Client: The target is a phage protein with this sequence: MSEPVDIDNDEEEFAENTLIEAIENQIANDNPPAAKATFNKLTLVGYEREEILNLMAHVLAVEIDAILEEDRAFDTQWYEAALRALPELPPEKQ

The starting binder is this nanobody: DVQLVESGGGLVQPGGSLRLSCAASESLEGIAIMAWYRQGPGEQRELVAVIIGETITAYADSVKGRFTISRDNAKNMVYLLMSNLRPEDTAVYYCNRNGRPPWGQGTQVTVSS

This is the structural model for those sequences.
Amino acid sequence: MSEPVDIDNDEEEFAENTLIEAIENQIANDNPPAAKATFNKLTLVGYEREEILNLMAHVLAVEIDAILEEDRAFDTQWYEAALRALPELPPEKQ
Amino acid sequence: DVQLVESGGGLVQPGGSLRLSCAASESLEGIAIMAWYRQGPGEQRELVAVIIGETITAYADSVKGRFTISRDNAKNMVYLLMSNLRPEDTAVYYCNRNGRPPWGQGTQVTVSS
């Protein structure tokens, strides 16, 4: 899933920060419902906030990579299921 | 492919507001990611806001709390509502689906007293 990353600049770091911001917004807005539910459950189990956000961002990144490769709409059902399955991470898509 | 045309830019005073529009030539319903970018004079183009699906949003730190991205698939439109504008927001603004060519002509926003 690597982008062309020969460039030493902030593009990869900005993309990661963009994913984290997207996760934070989902939790704050309670939309999709799985986001806040997953955050709350992992918090109660004992995960730290930063770790939870990184796990959730990974799930979002998998879906984004698939969307970009397949040129398709966002799969909300898959995304919410994958969030609820955390801390178990989804397999990397082909 | 989808043609995207930006509009709504203009000259505005610091603290002002503008709504940018991005009209798509085809349906947006099958397009998961839409974004606004901007490029200031002599600068690289930077991501300003992204909307993924209909509800997942993220913003550059420099615009958080001031800009809002939205989309209206029924009208084939993407919007950027900009408020509390600053001189540093002066740029040509572009909408794009994946951060890659082709780019439209963009719409100029100039924030100046």
């Amino acid at each position: 899933m690597s982008e062309p990353v020969d460039i030493d600049n902030d593009e990869e770091e900005f993309a990661e920060n963009t994913l984290i911001e997207a996760i934070e917004n989902q939790i704050a807005n309670d939309n999709p419902p799985a986001a806040k539910a997953t955050f709350n459950k992992l918090t109660l189990v004992g995960y730290e906030r930063e770790e939870i956000l990184n796990l959730m961002a990974h799930v979002l990144a998998v879906e984004i990579d698939a969307i970009l490769e397949e040129d398709r709409a966002f799969d909300t059902q898959w995304y919410e299921a994958a969030l609820r399955a955390l801390p178990e991470l989804p397999p990397e898509k082909q | 492919d989808v043609q995207l045309v930006e509009s709504g830019g203009g000259l505005v005073q610091p603290g002002g507001s503008l709504r940018l529009s991005c009209a798509a030539s085809e349906s947006l319903e099958g397009i998961a990611i839409m974004a606004w970018y901007r490029q200031g004079p002599g600068e690289q183009r930077e991501l300003v806001a992204v909307i993924i699906g209909e509800t997942i949003t993220a913003y550059a730190d420099s615009v958080k709390g001031r800009f809002t991205i939205s989309r209206d698939n029924a009208k084939n439109m993407v919007y950027l509502l900009m408020s509390n504008l600053r001189p540093e927001d002066t740029a040509v603004y572009y909408c794009n689906r994946n951060g890659r060519p082709p780019w439209g002509q963009g719409t100029q926003v100039t924030v100046s007293s």

How does it sit?

Consultant: Mainly through CDR2. Numbering each chain sequentially, binder I52 rests on target I64 and F74, and binder I56 on target Q26 and F74. Binder T57 and A58 lie along the target helix bearing T18 to N25, while CDR1's A32 meets target I67, A73 and F74. Binder K64 and R97 form salt bridges with target E21 and D71, respectively. All structures and effects here come from comparing predicted interfaces, not from measurement.

Client: Binder T55 touches target N31. In which direction does T55V push binding?

Consultant: Upward, by prediction, so this becomes the working design. Valine keeps that contact, and binder I56 now reaches target L60. Swapping a hydroxyl for a methyl may help CDR2 settle against the nonpolar surface.

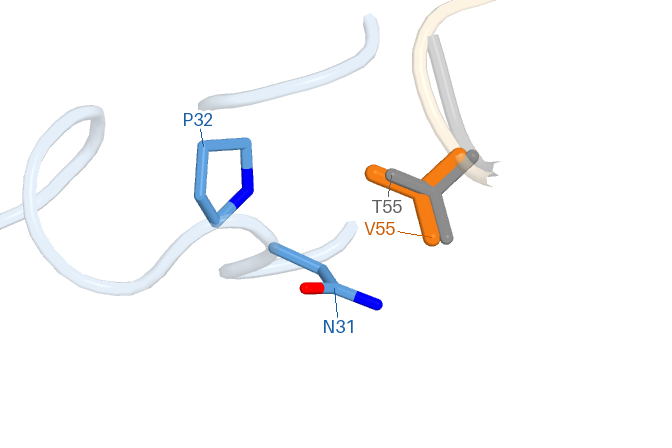
T55V beside target N31 and P32, with the old side chain gray, the new one orange and target residues blue. The close-ups each come from a single predicted structure, whose polar contacts are dashed; only those that persist from model to model count as bonds in the text.

Client: Binder I52 lies against target I64 and F74. Does I52V make this a weaker binder?

Consultant: Yes, it is predicted to be weaker. The binder shifts, and valine keeps only target F74. Isoleucine's extra carbon probably lets it span both hydrophobic residues.

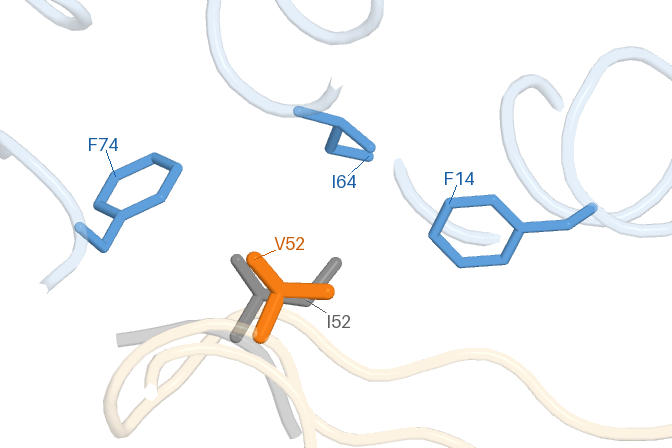
I52V with target F14, I64 and F74.

Client: Binder I56 nestles among target Q26, L60, F74 and Y79. Would you expect I56Y to loosen the hold?

Consultant: Yes, the modelled hold loosens greatly, and no reliable placement emerges. The site may be too snug for an aromatic ring.

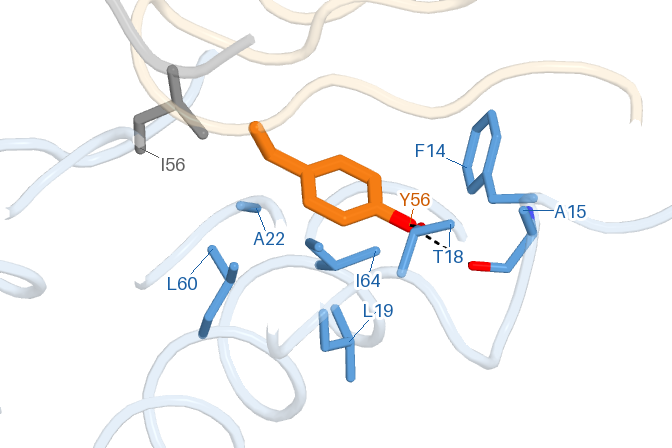
I56Y with target residues including F14, A22, L60 and I64.

Client: In CDR1, E29 grazes target A73, and I33 grazes target I64, I67 and L68. Predict the consequence of E29V with I33P for engagement.

Consultant: Probably far weaker engagement, with no dependable bound arrangement. Proline could distort the backbone, but the two mutations' effects can't be separated.

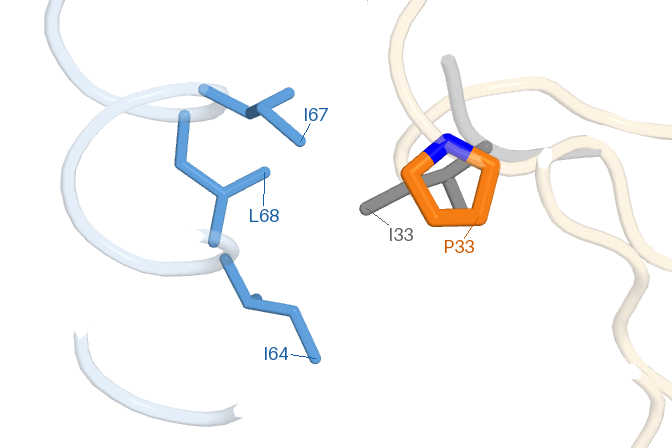
I33P laid onto the earlier design's pose, near target I64, I67 and L68.

Client: Binder V55 contacts target N31, and binder Y59 has a backbone hydrogen bond to target E21. Assess whether V55I with Y59T damages binding.

Consultant: It doesn't; predicted binding is about level, and the working design stays. In a shifted pose, isoleucine adds target P32, threonine only brushes target E21, and binder I33 and V50 meet target F14. Gains and losses may cancel.

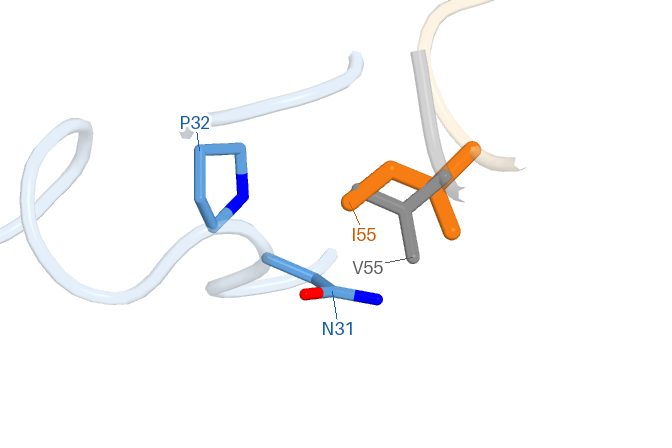
V55I beside target N31 and P32.

Client: Binder I52 spans target I64 and F74, while binder T57 makes a backbone hydrogen bond to target N25. Does I52Y with T57D make the association less stable?

Consultant: Yes, far less stable in the prediction, which finds no convincing pose. Tyrosine may crowd the hydrophobic patch, or aspartate may be unwelcome on this acidic target.

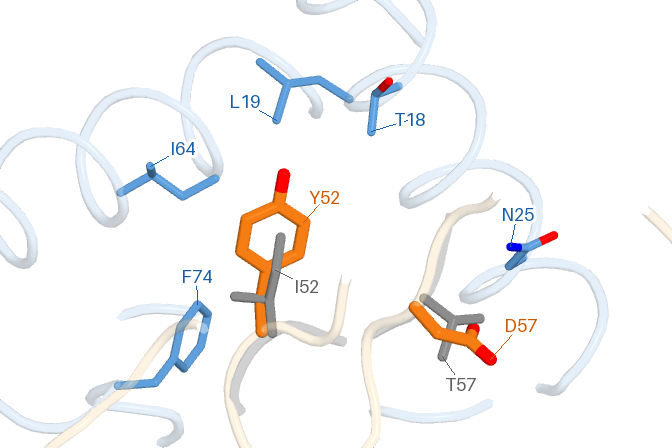
I52Y and T57D with target T18, L19, N25, I64 and F74.

Client: Binder I33 skims target I64, I67 and L68, and binder I56 contacts target Q26, L60, F74 and Y79. Which way does I33V with I56V push binding?

Consultant: Steeply downward, as computed, leaving the placement uncertain. Each side chain loses just one carbon, which suggests that at least one site needs precise filling.

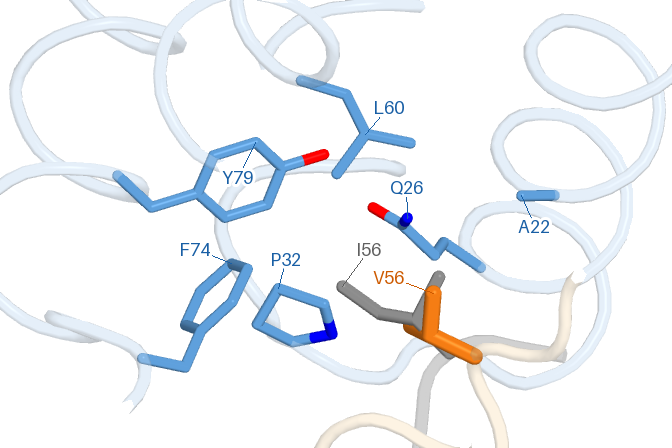
I56V with target residues including Q26, L60, F74 and Y79.

Client: Binder Y59 has that backbone bond to target E21. Does Y59D make a weaker binder?

Consultant: No, predicted binding is essentially unchanged, and the working design keeps tyrosine. Aspartate puts a negative charge near target E21 with no apparent cost, so the ring seems dispensable.

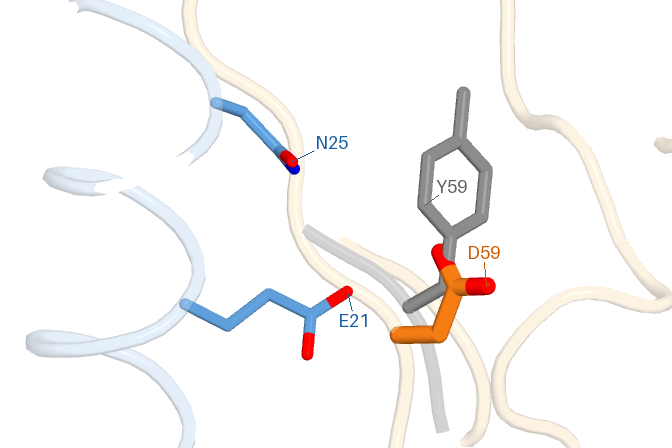
Y59D beside target E21 and N25.

Client: CDR2's G53 lightly touches target F74, and CDR3's R100 has no steady partner. Would you expect G53T with R100Y to loosen the hold?

Consultant: Yes, I'd expect it to loosen severely; this mutant has no trustworthy pose. CDR2 may need glycine's small size, or losing a positive charge may reduce attraction to the target.

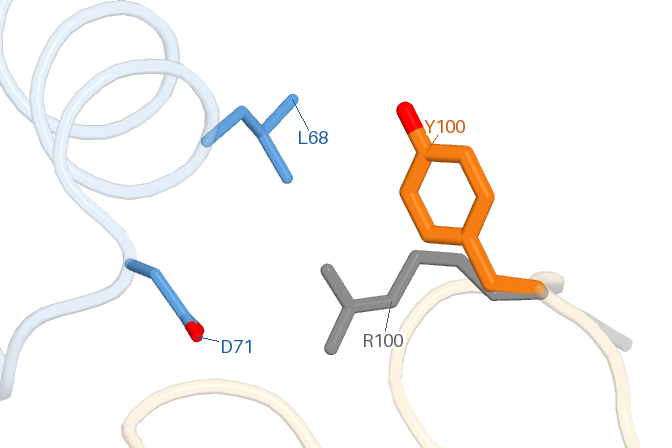
R100Y laid onto the earlier design's pose, near target L68 and D71.

Client: Back to binder I56, amid target Q26, L60, F74 and Y79. Predict the consequence of I56L for engagement.

Consultant: Probably much weaker engagement, without a credible placement. Leucine matches isoleucine in size but branches farther from the backbone, so shape seems to matter here as well as bulk.

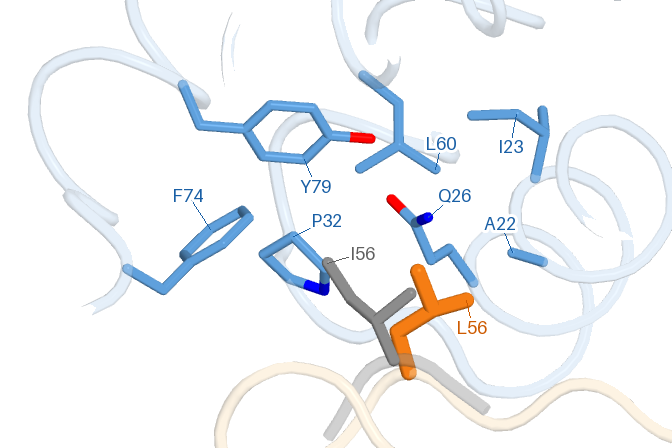
I56L laid onto the earlier design's pose, among target residues including Q26, L60, F74 and Y79.

Client: Binder Y59 still has its backbone bond to target E21. Assess whether Y59W damages binding.

Consultant: It does; modelled binding suffers. Tryptophan leans on target E21 and N25, and binder I33 and V50 gain target F14. These added contacts don't explain the decline.

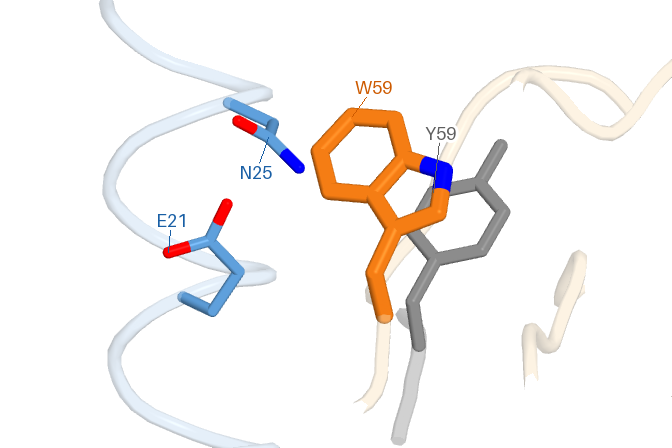
Y59W beside target E21 and N25.

Client: Binder I33 makes only glancing contact with target I64, I67 and L68. Does I33V alone make the association less stable?

Consultant: Yes, it is computed to be much less stable. Valine merely brushes target F14, so isoleucine may fill more important space than its light contacts suggest. This mutation could suffice to explain the earlier double valine mutant, leaving I56V's own effect unknown.

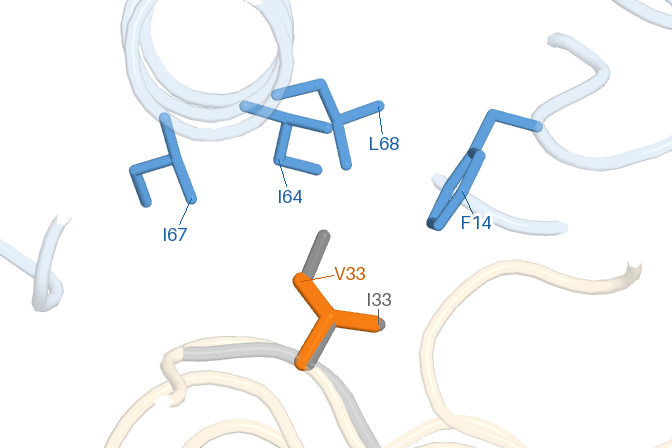
I33V with target F14, I64, I67 and L68.

Client: Binder V55 rests on target N31. In which direction does V55G push binding?

Consultant: Sharply downward, in the prediction. Glycine holds no lasting contact, the binder moves, and its I56 loses target Y79, although its D61 gains a hydrogen bond to target N17. A branched side chain probably braces this turn.

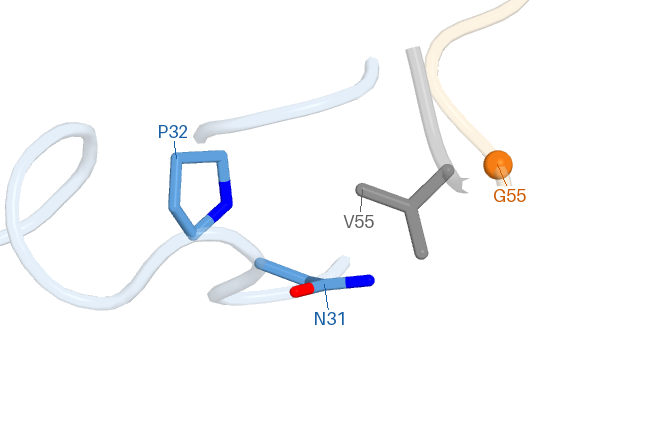
V55G beside target N31 and P32.

Client: CDR3's G99 has no consistent contact with the target. Does G99R make a weaker binder?

Consultant: No, a stronger one by prediction, and it joins T55V in the working design. Arginine forms a salt bridge with target E13, and binder I33 settles on target F14. The long, positive side chain likely suits this acidic target loop.

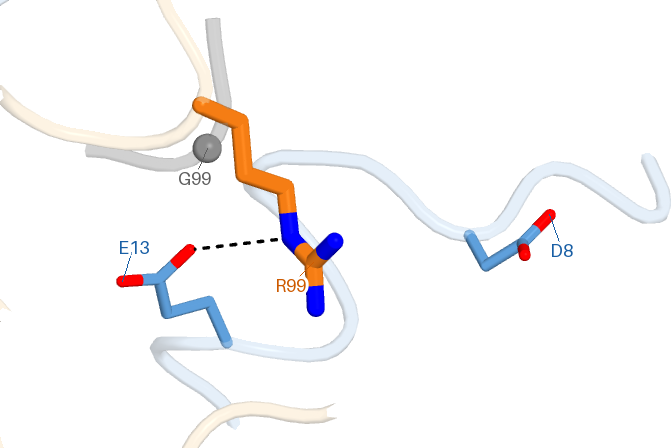
G99R with target D8 and E13.

Client: Also in CDR3, R97 pairs with target D71, while P101 has no regular partner. Would you expect R97Q with P101R to loosen the hold?

Consultant: No, the predicted hold tightens, and both enter the working design. Glutamine makes no steady contact, and binder R101 takes over the salt bridge. Binder L47 gains target F14, binder N98 gains target L68, and binder R99 hydrogen-bonds to the backbone of target E12. Binder I33 and I56 lose target L68 and L60, respectively. Moving the charge may seat CDR3 better, though neither mutation can take sole credit.

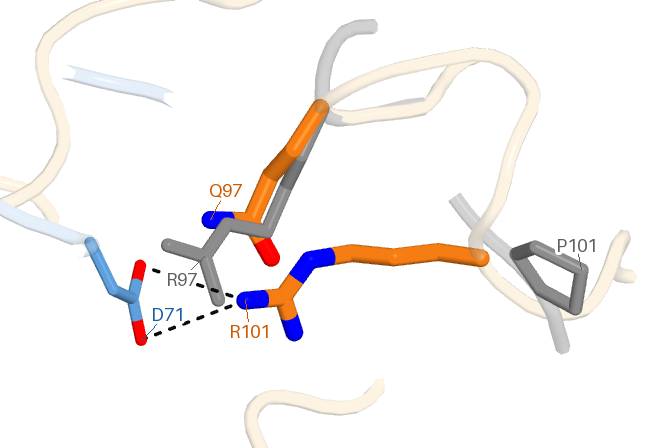
P101R and R97Q near target D71, with the old binder laid onto the new pose.

Client: With binder R101 now bridging to target D71, predict the consequence of R101Y for engagement.

Consultant: Probably weaker engagement. Tyrosine finds no stable partner, and the pose changes. Binder R99 loses hydrogen bonds to target E12 and E13, binder L47 trades target F14 for E13, and binder Y37 also presses on that glutamate. The salt bridge appears to help position CDR3.

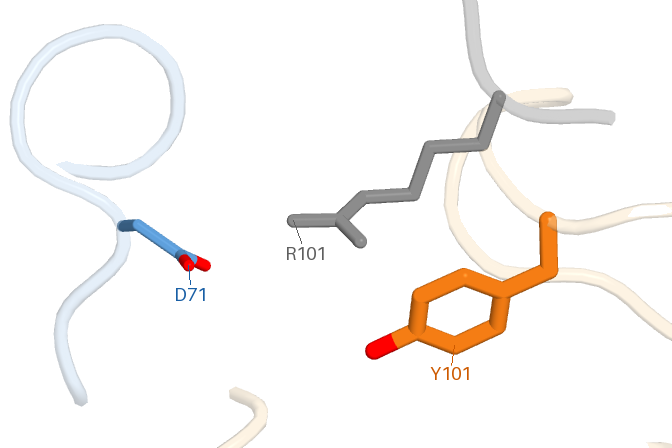
R101Y beside target D71.

Client: Binder N98 sits against target E13 and L68, and binder R100 skims target D10, E13 and L68. Assess whether N98R with R100Y damages binding.

Consultant: It does; predicted binding suffers badly. The new arginine keeps only target L68, and tyrosine has no lasting contact. As the binder shifts, its I33, L47 and A58 lose target I67, F14 and E21, respectively. Both mutants containing R100Y fare poorly, but neither isolates it.

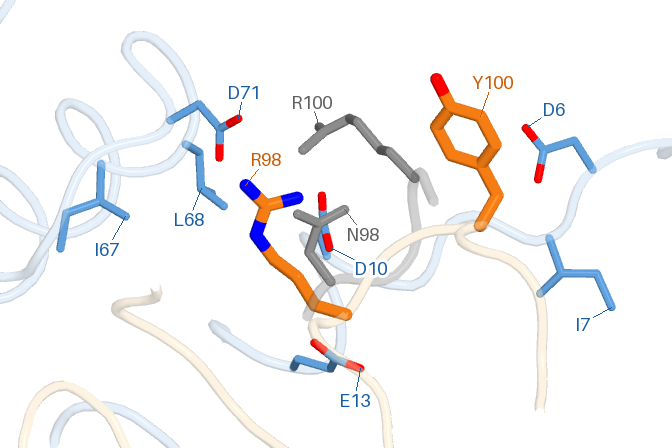
N98R and R100Y with target residues including D10, E13, L68 and D71.

Client: Binder V55 touches target N31, and binder R99 hydrogen-bonds to the backbone of target E12 and E13. Does V55T with R99G make the association less stable?

Consultant: Yes, far less stable, as modelled. Threonine retains target N31, but glycine lets go of the acidic loop. In the altered pose, binder Y37 and N98 lose target E13 and L68, respectively, while binder R100 bridges to target D71. This fits the earlier gains from T55V and G99R, without showing which reversal costs more.

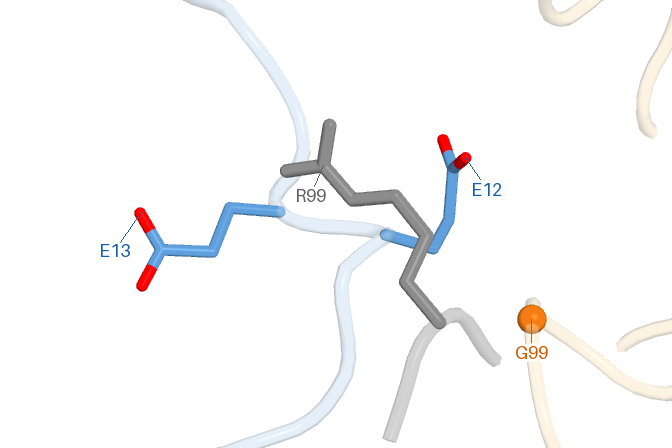
R99G beside target E12 and E13.

Client: Which design comes out best overall?

Consultant: The working design with T55V, R97Q, G99R and P101R. It is predicted to bind far better than the start, with a confidently modelled interface. Its sequence is: DVQLVESGGGLVQPGGSLRLSCAASESLEGIAIMAWYRQGPGEQRELVAVIIGEVITAYADSVKGRFTISRDNAKNMVYLLMSNLRPEDTAVYYCNQNRRRPWGQGTQVTVSS

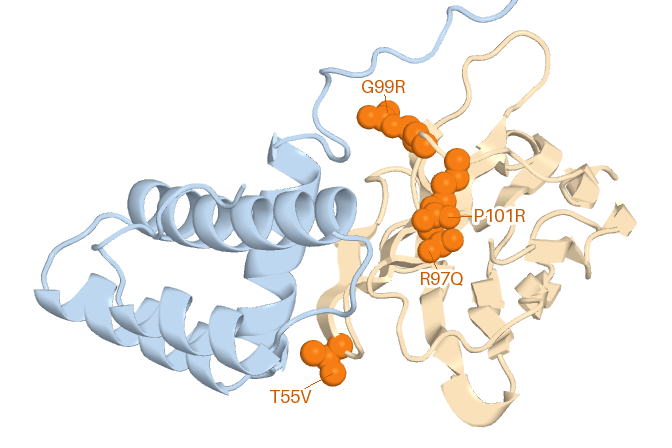
The final complex, with the target pale blue, the binder pale orange and side chains that differ from the start as orange spheres.

Client: What does this target want from a binder?

Consultant: The predictions favor a closely fitted hydrophobic core, with isoleucine at binder positions 33, 52 and 56 covering target F14, I64, I67, F74 and Y79. Binder A32, L47 and V50 extend that surface, and a branched nonpolar residue such as valine suits position 55. Binder T57, A58 and K64 hold the target helix around E21.

Beside the core, they favor positive charge in CDR3: arginine at 99 for the target's E12 and E13 loop, and at 101 for target D71, with binder N98 against target L68.

They disfavor shortening binder I33 or I52, replacing I56 with leucine or tyrosine, putting glycine at 55 and exchanging R101 for tyrosine. Binder position 59 is more forgiving, though tryptophan is best avoided there. In the core, even a conservative mutation can carry a large predicted cost.